Engineer: How does a small helical binder cover a strip of exposed hydrophobic side chains while also suiting the charged and polar groups around it? That is the problem on this target, the pentacotripeptide-repeat region of a PRORP domain-containing protein from Amygdaloideae.

The target sequence is MSRNHTEFDQFLRKQKEGITPNLYTLISISKAVGKLGDLDKSKIVHSYASELGMESSVLVGTALIDMYAKCKSLSDARSVFDLNFTSCKTNPPWNAMISGYSQCGHNQEALELFVRMCANNIKPDKYTYCSVFNAIAALKCLHLGKEIHWMVLKSGIEMKVTSVSNAYAKCELLEDVQKVFEG

The starting minibinder is SSEEKKRELLVIALAILAIVKNMAEDGEVKISEEELAELRKEIKEDLENSDDLDKAFEEFLEKLRKAIQ

This is the structural model for those sequences.
């Protein structure tokens, strides 16, 4: 008896009754469906958002990207990003796509998008750095493989540890922002 | 493959330089845009032309460390 399954069923019932979802309903259902990891339900939610013209909303589009990333469908997440947010100057869609890549182990793609974000003069924030540092660490473990690499990381750890500690504190703030957003 | 490793090391180097650039803008490190541009150009060339990619990447990191002291 999953609360997320019940929430999706209630959403569908309301749509069959002709009740139009608002922006907050679409964000809430995207989160619920993303927790399920259910790609079929994700495409249904996405279809309603697209029909309502809300896919290009920073808030809804960011939620859709995150939803697809939790389903491990990075191609669908990237399609939402590419269609709606490549010229976007605000962080949330960029952060969601970078985080999606990093969470799914696509660390090179996460870093490539981060470099593009910076090249487009979009200032990274704490959420960006959290994903980027995790991606760098993962690639280093897979490809560099020597004690000398540990020495380089150790020298950068003092600089990176300070930034990572600040990023972890700021990631706690992200959780708080999501709680307000769900209210 | 050797081409995949070149790309991965280049992306890591570019990400590190982007981080350092943002730290310099915040006053956390001292490095000029000219120095960053030179390091970016050098690592791209070195990874493309080097027989030892790990050594080229190690030399890049040493140059960066010296530049930000």
């Amino acid at each position: 008896m999953s609360r997320n399954h019940t929430e999706f069923d209630q959403f569908l019932r309301k749509q069959k009754e002709g009740i139009t979802p608002n922006l907050y309903t679409l964000i809430s259902i995207s989160k619920a469906v993303g927790k399920l990891g259910d790609l079929d339900k994700s495409k249904i939610v996405h279809s309603y958002a697209s029909e309502l013209g809300m896919e290009s909303s920073v808030l809804v589009g960011t939620a859709l990207i995150d939803m697809y990333a939790k389903c491990k469908s990075l191609s669908d997440a990237r399609s939402v990003f590419d269609l709606n947010f490549t010229s976007c100057k605000t962080n949330p869609p960029w952060n969601a796509m970078i985080s999606g890549y990093s969470q799914c182990g696509h660390n090179q793609e996460a870093l490539e998008l981060f470099v593009r974000m910076c090249a487009n003069n979009i200032k990274p924030d704490k959420y960006t750095y959290c994903s980027v540092f995790n991606a760098i660490a993962a690639l280093k473990c897979l490809h560099l493989g020597k004690e000398i690499h540990w020495m380089v990381l150790k020298s950068g750890i003092e600089m990176k540890v300070t930034s990572v500690s600040n990023a972890y504190a700021k990631c706690e703030l992200l959780e708080d922002v999501q709680k307000v957003f769900e209210g | 493959s050797s081409e995949e490793k070149k790309r991965e090391l280049l992306v890591i180097a570019l990400a590190i330089l982007a981080i350092v650039k943002n730290m310099a803008e915040d006053g956390e490190v001292k490095i000029s845009e000219e120095e960053l541009a030179e390091l970016r150009k050098e690592i791209k060339e070195d990874l493309e032309n080097s027989d030892d990619l790990d050594k080229a990447f190690e030399e890049f990191l040493e140059k960066l460390r010296k530049a930000i002291q």

Analyst: Every structure and outcome here is computed, with no lab measurement behind it. Residues we mention above 100 belong to the target, and the rest to the binder. The binder's first helix lies along Leu111, Phe114, Val115, Tyr129 and Leu139, with Asp26 forming a salt bridge to Lys123. From the third helix, Phe57 touches Leu144. Each trial is compared with the parent sequence, meaning the best design so far.

Engineer: Is Leu14Tyr with Ala15Gly expected to enhance or reduce affinity?

Analyst: It is expected to reduce it greatly. In the parent's first helix, Leu14 rests on Val115 and Ala15 on Phe114, but the variant has no reliable placement. Glycine may loosen the helix, or tyrosine may be too large; this trial cannot separate them.

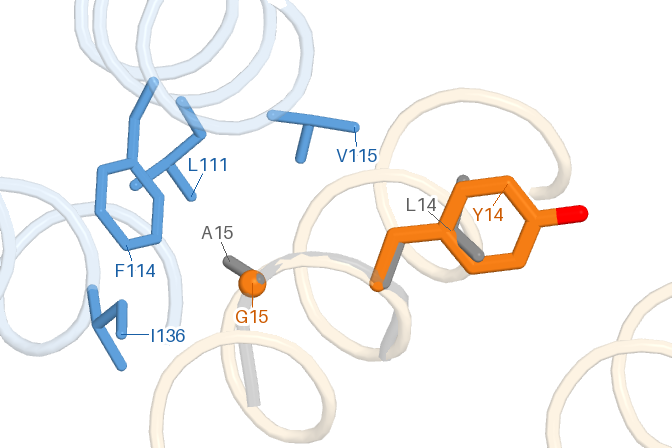
Leu14Tyr and Ala15Gly near Phe114 and Val115, with old side chains gray, new ones orange and target residues blue. Throughout, dashed lines are the polar contacts of just the one model drawn; the description keeps to bonds found in a majority of the models.

Engineer: Suppose I introduce Ile12Arg. What happens to binding?

Analyst: Predicted binding decreases. Ile12 sits against Leu139, and with arginine the docking becomes uncertain. A charged group probably suits that hydrophobic neighbor poorly.

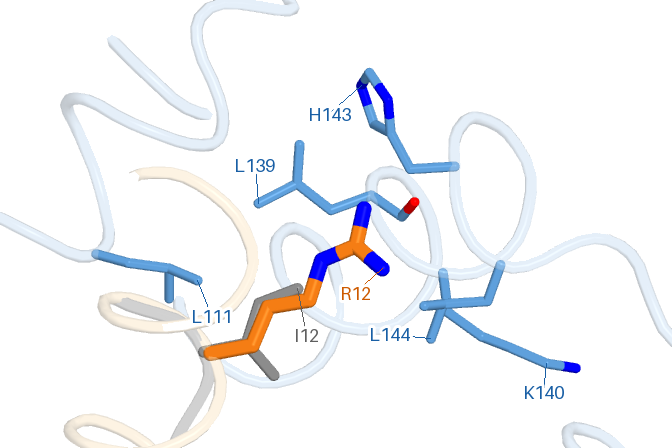
Ile12Arg with Leu111, Leu139 and Leu144.

Engineer: Can I order Glu58Gln without worrying about losing binding?

Analyst: No, binding is predicted to drop sharply, and no dependable pose emerges. Glu58, on the third helix, has no consistent target contact in this parent, so the contacts don't explain the loss.

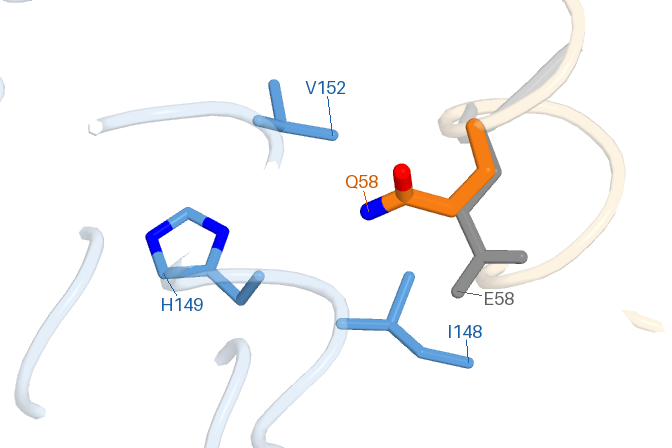
Glu58Gln with Ile148, His149 and Val152.

Engineer: Which way is Asn22Phe expected to move affinity?

Analyst: Upward, in the prediction. Asn22 touches only Pro124, while phenylalanine also reaches Cys118, Asn121 and Lys123. The broad ring likely covers this target loop better than a small amide. The change enters the parent sequence.

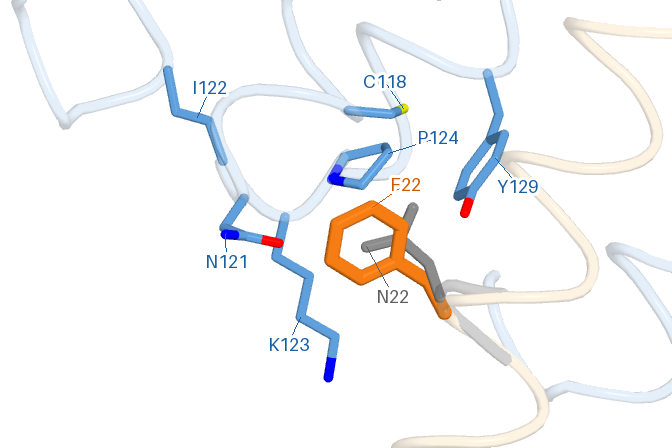
Asn22Phe with Cys118, Asn121, Lys123 and Pro124.

Engineer: What happens to binding with Arg7Lys?

Analyst: It is predicted to fall. Arg7, early in the first helix, grazes Gln108 and Glu112. Lysine grazes only Gln108, and the binder shifts. The charge is the same, so arginine's reach or wider hydrogen-bonding group may matter.

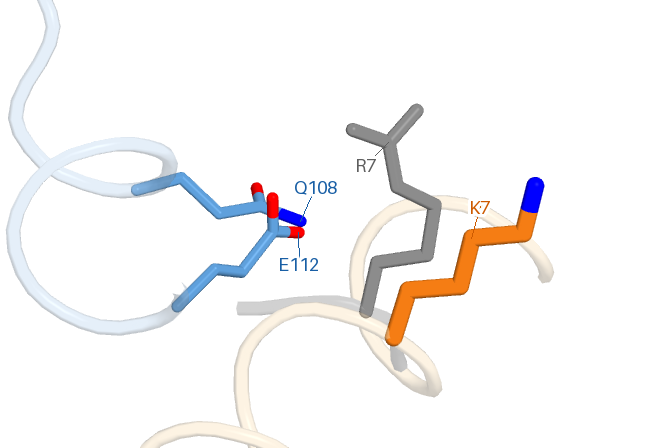
Arg7Lys with Gln108 and Glu112.

Engineer: Is Phe22Met safe to order?

Analyst: No, a large loss of binding is predicted. Methionine keeps Cys118 and Pro124 but gives up Asn121 and Lys123. New contacts elsewhere, Glu8 with Leu139 and Ile68 with Trp150, don't compensate. A flexible chain seems a poor substitute for the flat ring.

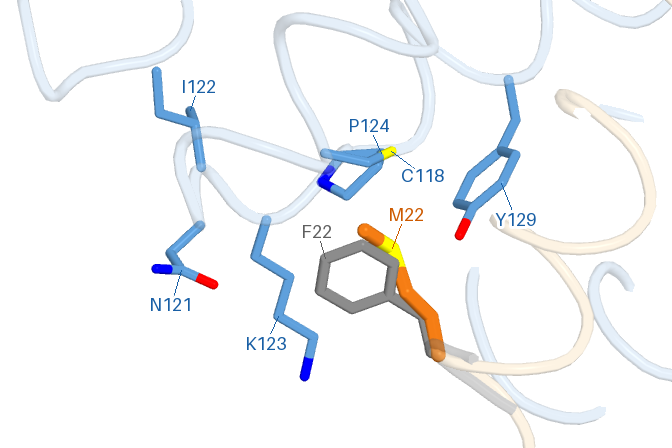
Phe22Met with Cys118, Asn121, Lys123 and Pro124.

Engineer: Should Met23Phe enhance or reduce affinity?

Analyst: It is expected to reduce it substantially. Met23 lies on Met151, whereas phenylalanine meets Ser155 and the binder moves. The rigid ring may be unable to settle where methionine does.

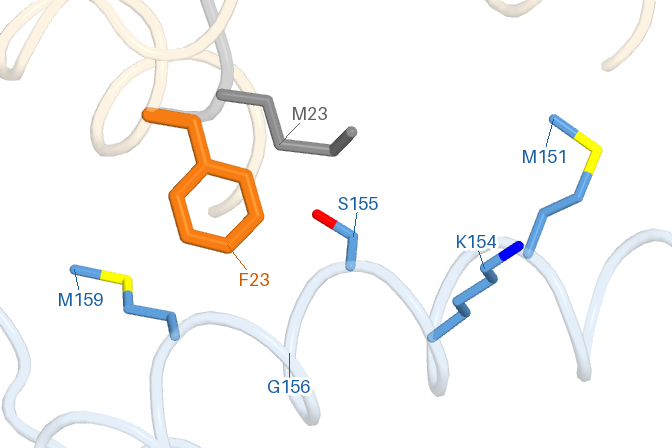
Met23Phe with Met151, Lys154 and Ser155.

Engineer: Say I introduce Val11Ile and Lys21Arg together. What does binding do?

Analyst: Predicted binding increases. Isoleucine keeps valine's contacts with Leu111 and Glu112 and adds Val115. Arginine keeps lysine's hydrogen bond to Asn121 and adds one to the Cys118 backbone. The pose also adjusts. Either change could be responsible, and both are carried forward.

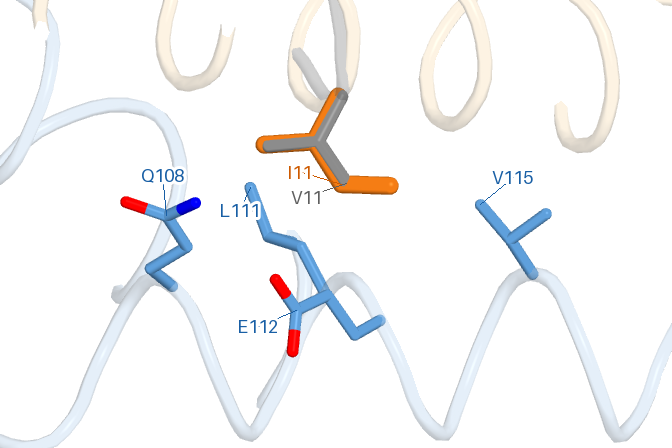
Val11Ile with Gln108, Leu111, Glu112 and Val115.

Engineer: Can I order Arg21His without losing binding?

Analyst: No, the prediction is weaker binding. Histidine loses both of arginine's hydrogen bonds and only brushes Asn121, probably because it is too short. The shifted binder brings Phe22 back against Asn121 and lets Glu58 hydrogen-bond to His143, but that isn't enough.

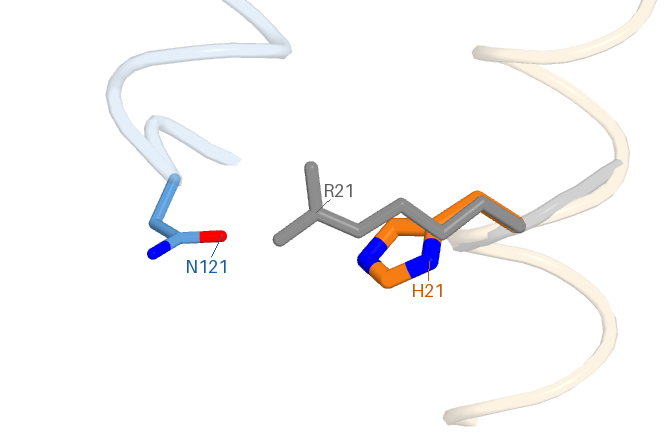
Arg21His with Asn121.

Engineer: Is Phe22Ile expected to raise or lower affinity?

Analyst: It is expected to lower it. In this parent, the ring covers Cys118, Lys123 and Pro124, while isoleucine reaches only Pro124. The binder repositions, parting Ile11 from Val115 and breaking the Arg21 hydrogen bond to Asn121. Hydrophobicity alone appears insufficient here.

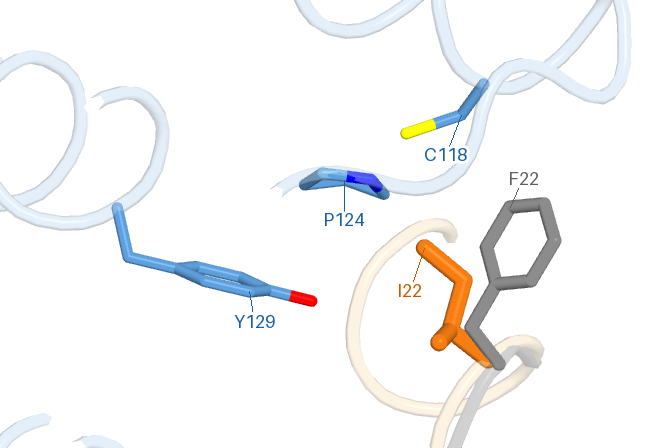
Phe22Ile with Cys118, Pro124 and Tyr129.

Engineer: What becomes of binding with Ala15Arg plus Glu58Lys?

Analyst: It falls steeply in the prediction, leaving no trustworthy pose. Arginine may crowd the spot where Ala15 meets Phe114. But the other change reverses the charge at binder position 58, where glutamine already fared badly, so neither can take the blame alone.

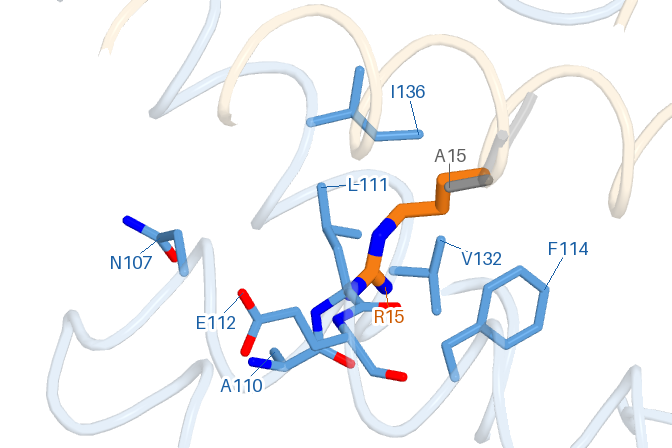
Ala15Arg with Leu111, Phe114 and Ile136.

Engineer: Could I order Phe22Arg and keep binding?

Analyst: No, expect a large drop. The ring's packing on Cys118, Lys123 and Pro124 gives way to an uncertain placement. A positive charge beside Lys123 may be unfavorable, on top of losing the aromatic surface.

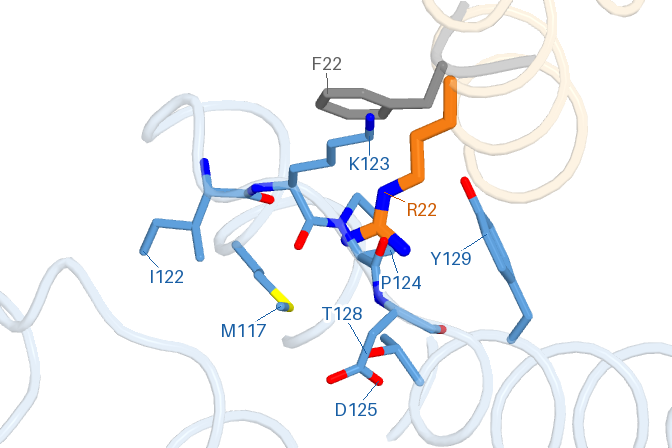
Phe22Arg with Lys123, Pro124 and Tyr129.

Engineer: Is Glu8Asp with Ile19Leu expected to help or hurt affinity?

Analyst: It is expected to hurt. Aspartate, like glutamate, touches and hydrogen-bonds to His143. Leucine, like isoleucine, touches Phe114 and Tyr129. Ile11 does lose Val115, but the contacts don't show which change is responsible.

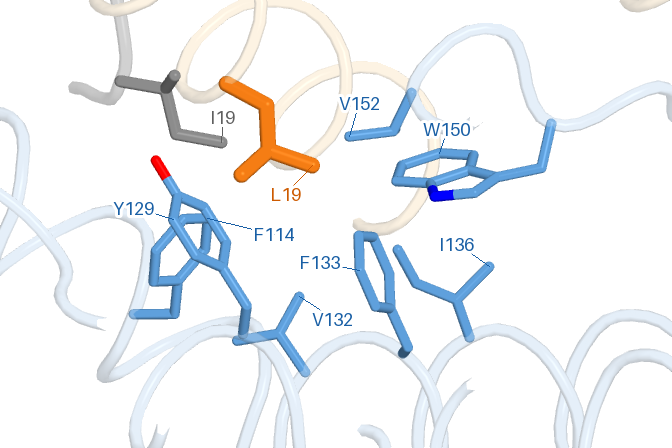
Ile19Leu with Phe114, Tyr129 and Ile136.

Engineer: If I introduce Arg21Gln and Phe57Glu, what happens?

Analyst: Predicted binding decreases greatly. Glutamine loses arginine's hydrogen bonds to Cys118 and Asn121. Phe57 has no stable target contact in this parent, while glutamate meets His143 and Leu144, hydrogen-bonding to the latter's backbone. The binder shifts, adding Glu8 against Gln108, Ile16 against Leu144 and Leu61 against Glu147. Losing the arginine may outweigh these additions, though Phe57Glu could itself be harmful.

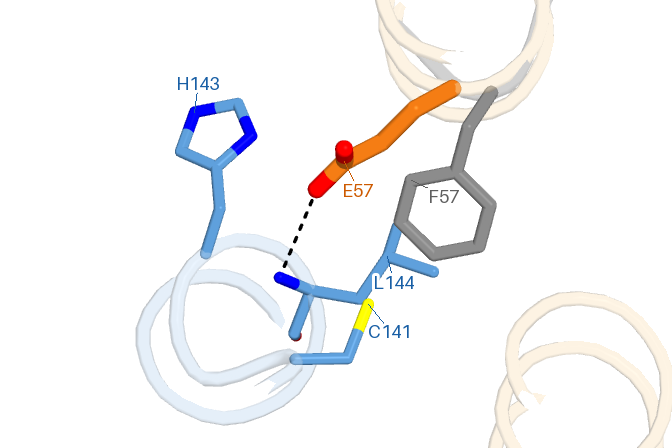
Phe57Glu with Cys141, His143 and Leu144.

Engineer: Can I order Glu8Ser without worrying about binding?

Analyst: Yes, binding is predicted to improve. Glu8 gives up its packing and hydrogen bond with His143, and serine only skims Gln108 and Leu139. Meanwhile, Ile11 gains contact with Gln108. A small neutral residue may let this end of the helix seat better. The parent sequence takes this change.

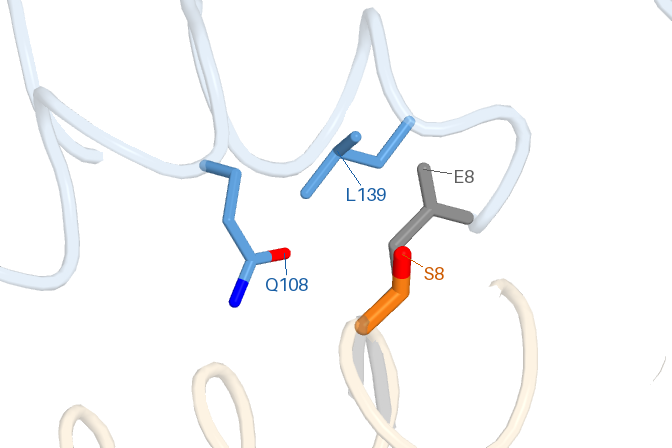
Glu8Ser with Gln108 and Leu139.

Engineer: Is Leu14Phe expected to be enhancing or reducing?

Analyst: It is expected to be neither. Leu14 now just grazes Val115, and phenylalanine packs against it more fully without a clear benefit. The position seems to tolerate a ring, but the parent keeps leucine.

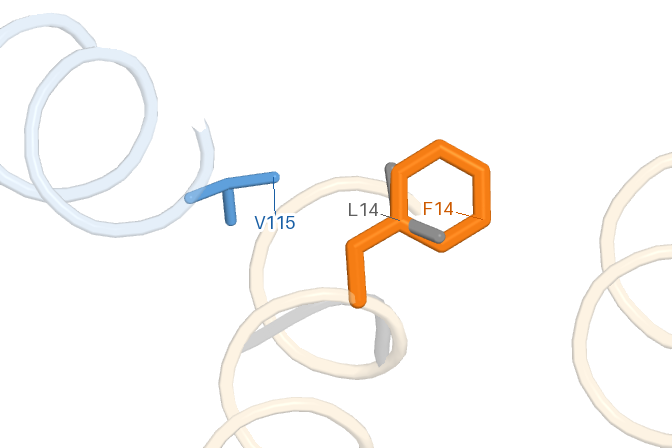
Leu14Phe with Val115.

Engineer: What happens to binding with Ile19Leu by itself?

Analyst: A large decrease is predicted. Both residues touch Phe114, Tyr129 and Ile148, so the contacts don't account for it. Isoleucine's branching close to the backbone may fit better, which would also agree with the earlier loss when leucine came with Glu8Asp.

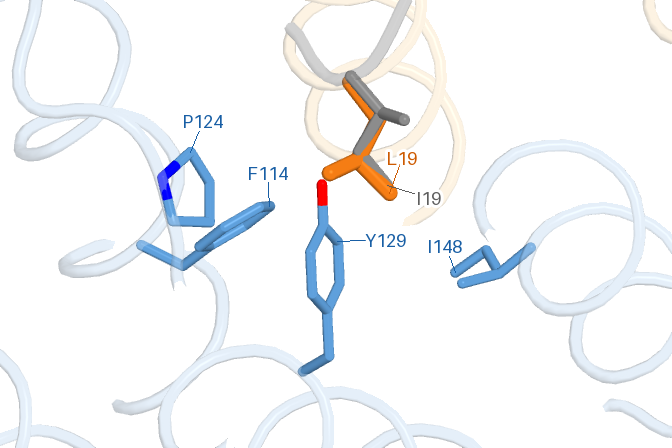
Ile19Leu with Phe114, Tyr129 and Ile148.

Engineer: Which design comes out best overall?

Analyst: The one carrying Glu8Ser, Val11Ile, Lys21Arg and Asn22Phe. It has a confidently modelled interface and is predicted to bind far better than the start.

Its sequence is SSEEKKRSLLIIALAILAIVRFMAEDGEVKISEEELAELRKEIKEDLENSDDLDKAFEEFLEKLRKAIQ

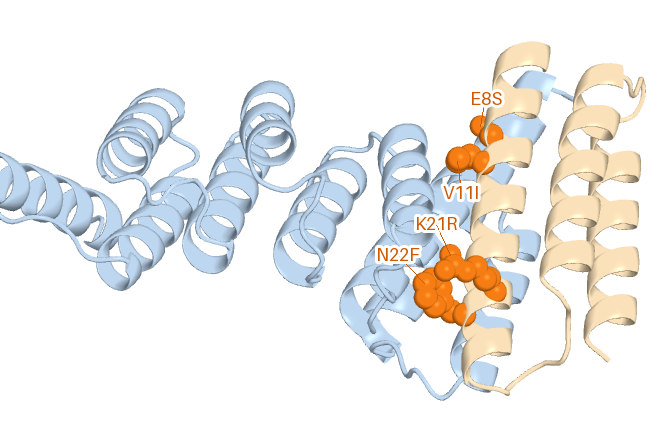
The final complex, with the target pale blue, the binder pale orange and the side chains at positions 8, 11, 21 and 22 as orange spheres.

Engineer: So what does this target want from a binder?

Analyst: The predictions favor a closely fitted hydrophobic face on the first helix. Ile11 lies on Leu111, Ile12 on Leu139 and its neighbors, the small Ala15 on Phe114, and Ile19 among Phe114, Tyr129 and Ile148. Ile16, Val20 and the flexible Met23 cover Met151. At binder position 22, the aromatic ring across Cys118 and the Asn121 to Pro124 loop beats every alternative tried.

Around that face, they favor long polar side chains: Arg7 pairing with Glu112, and Arg21 hydrogen-bonding to Cys118 and Asn121. Position 8 does better with a small serine than with glutamate. Glu58 is worth keeping and hydrogen-bonds to His143 in the final model. Salt bridges from Asp26 to Lys123 and Arg65 to Glu147 are present but untested.

The predictions argue against arginine at binder positions 12 and 22, a ring at 23, and shorter side chains at 21. Even conservative changes such as Arg7Lys and Ile19Leu call for caution, because this site appears sensitive to shape as well as to charge and hydrophobicity.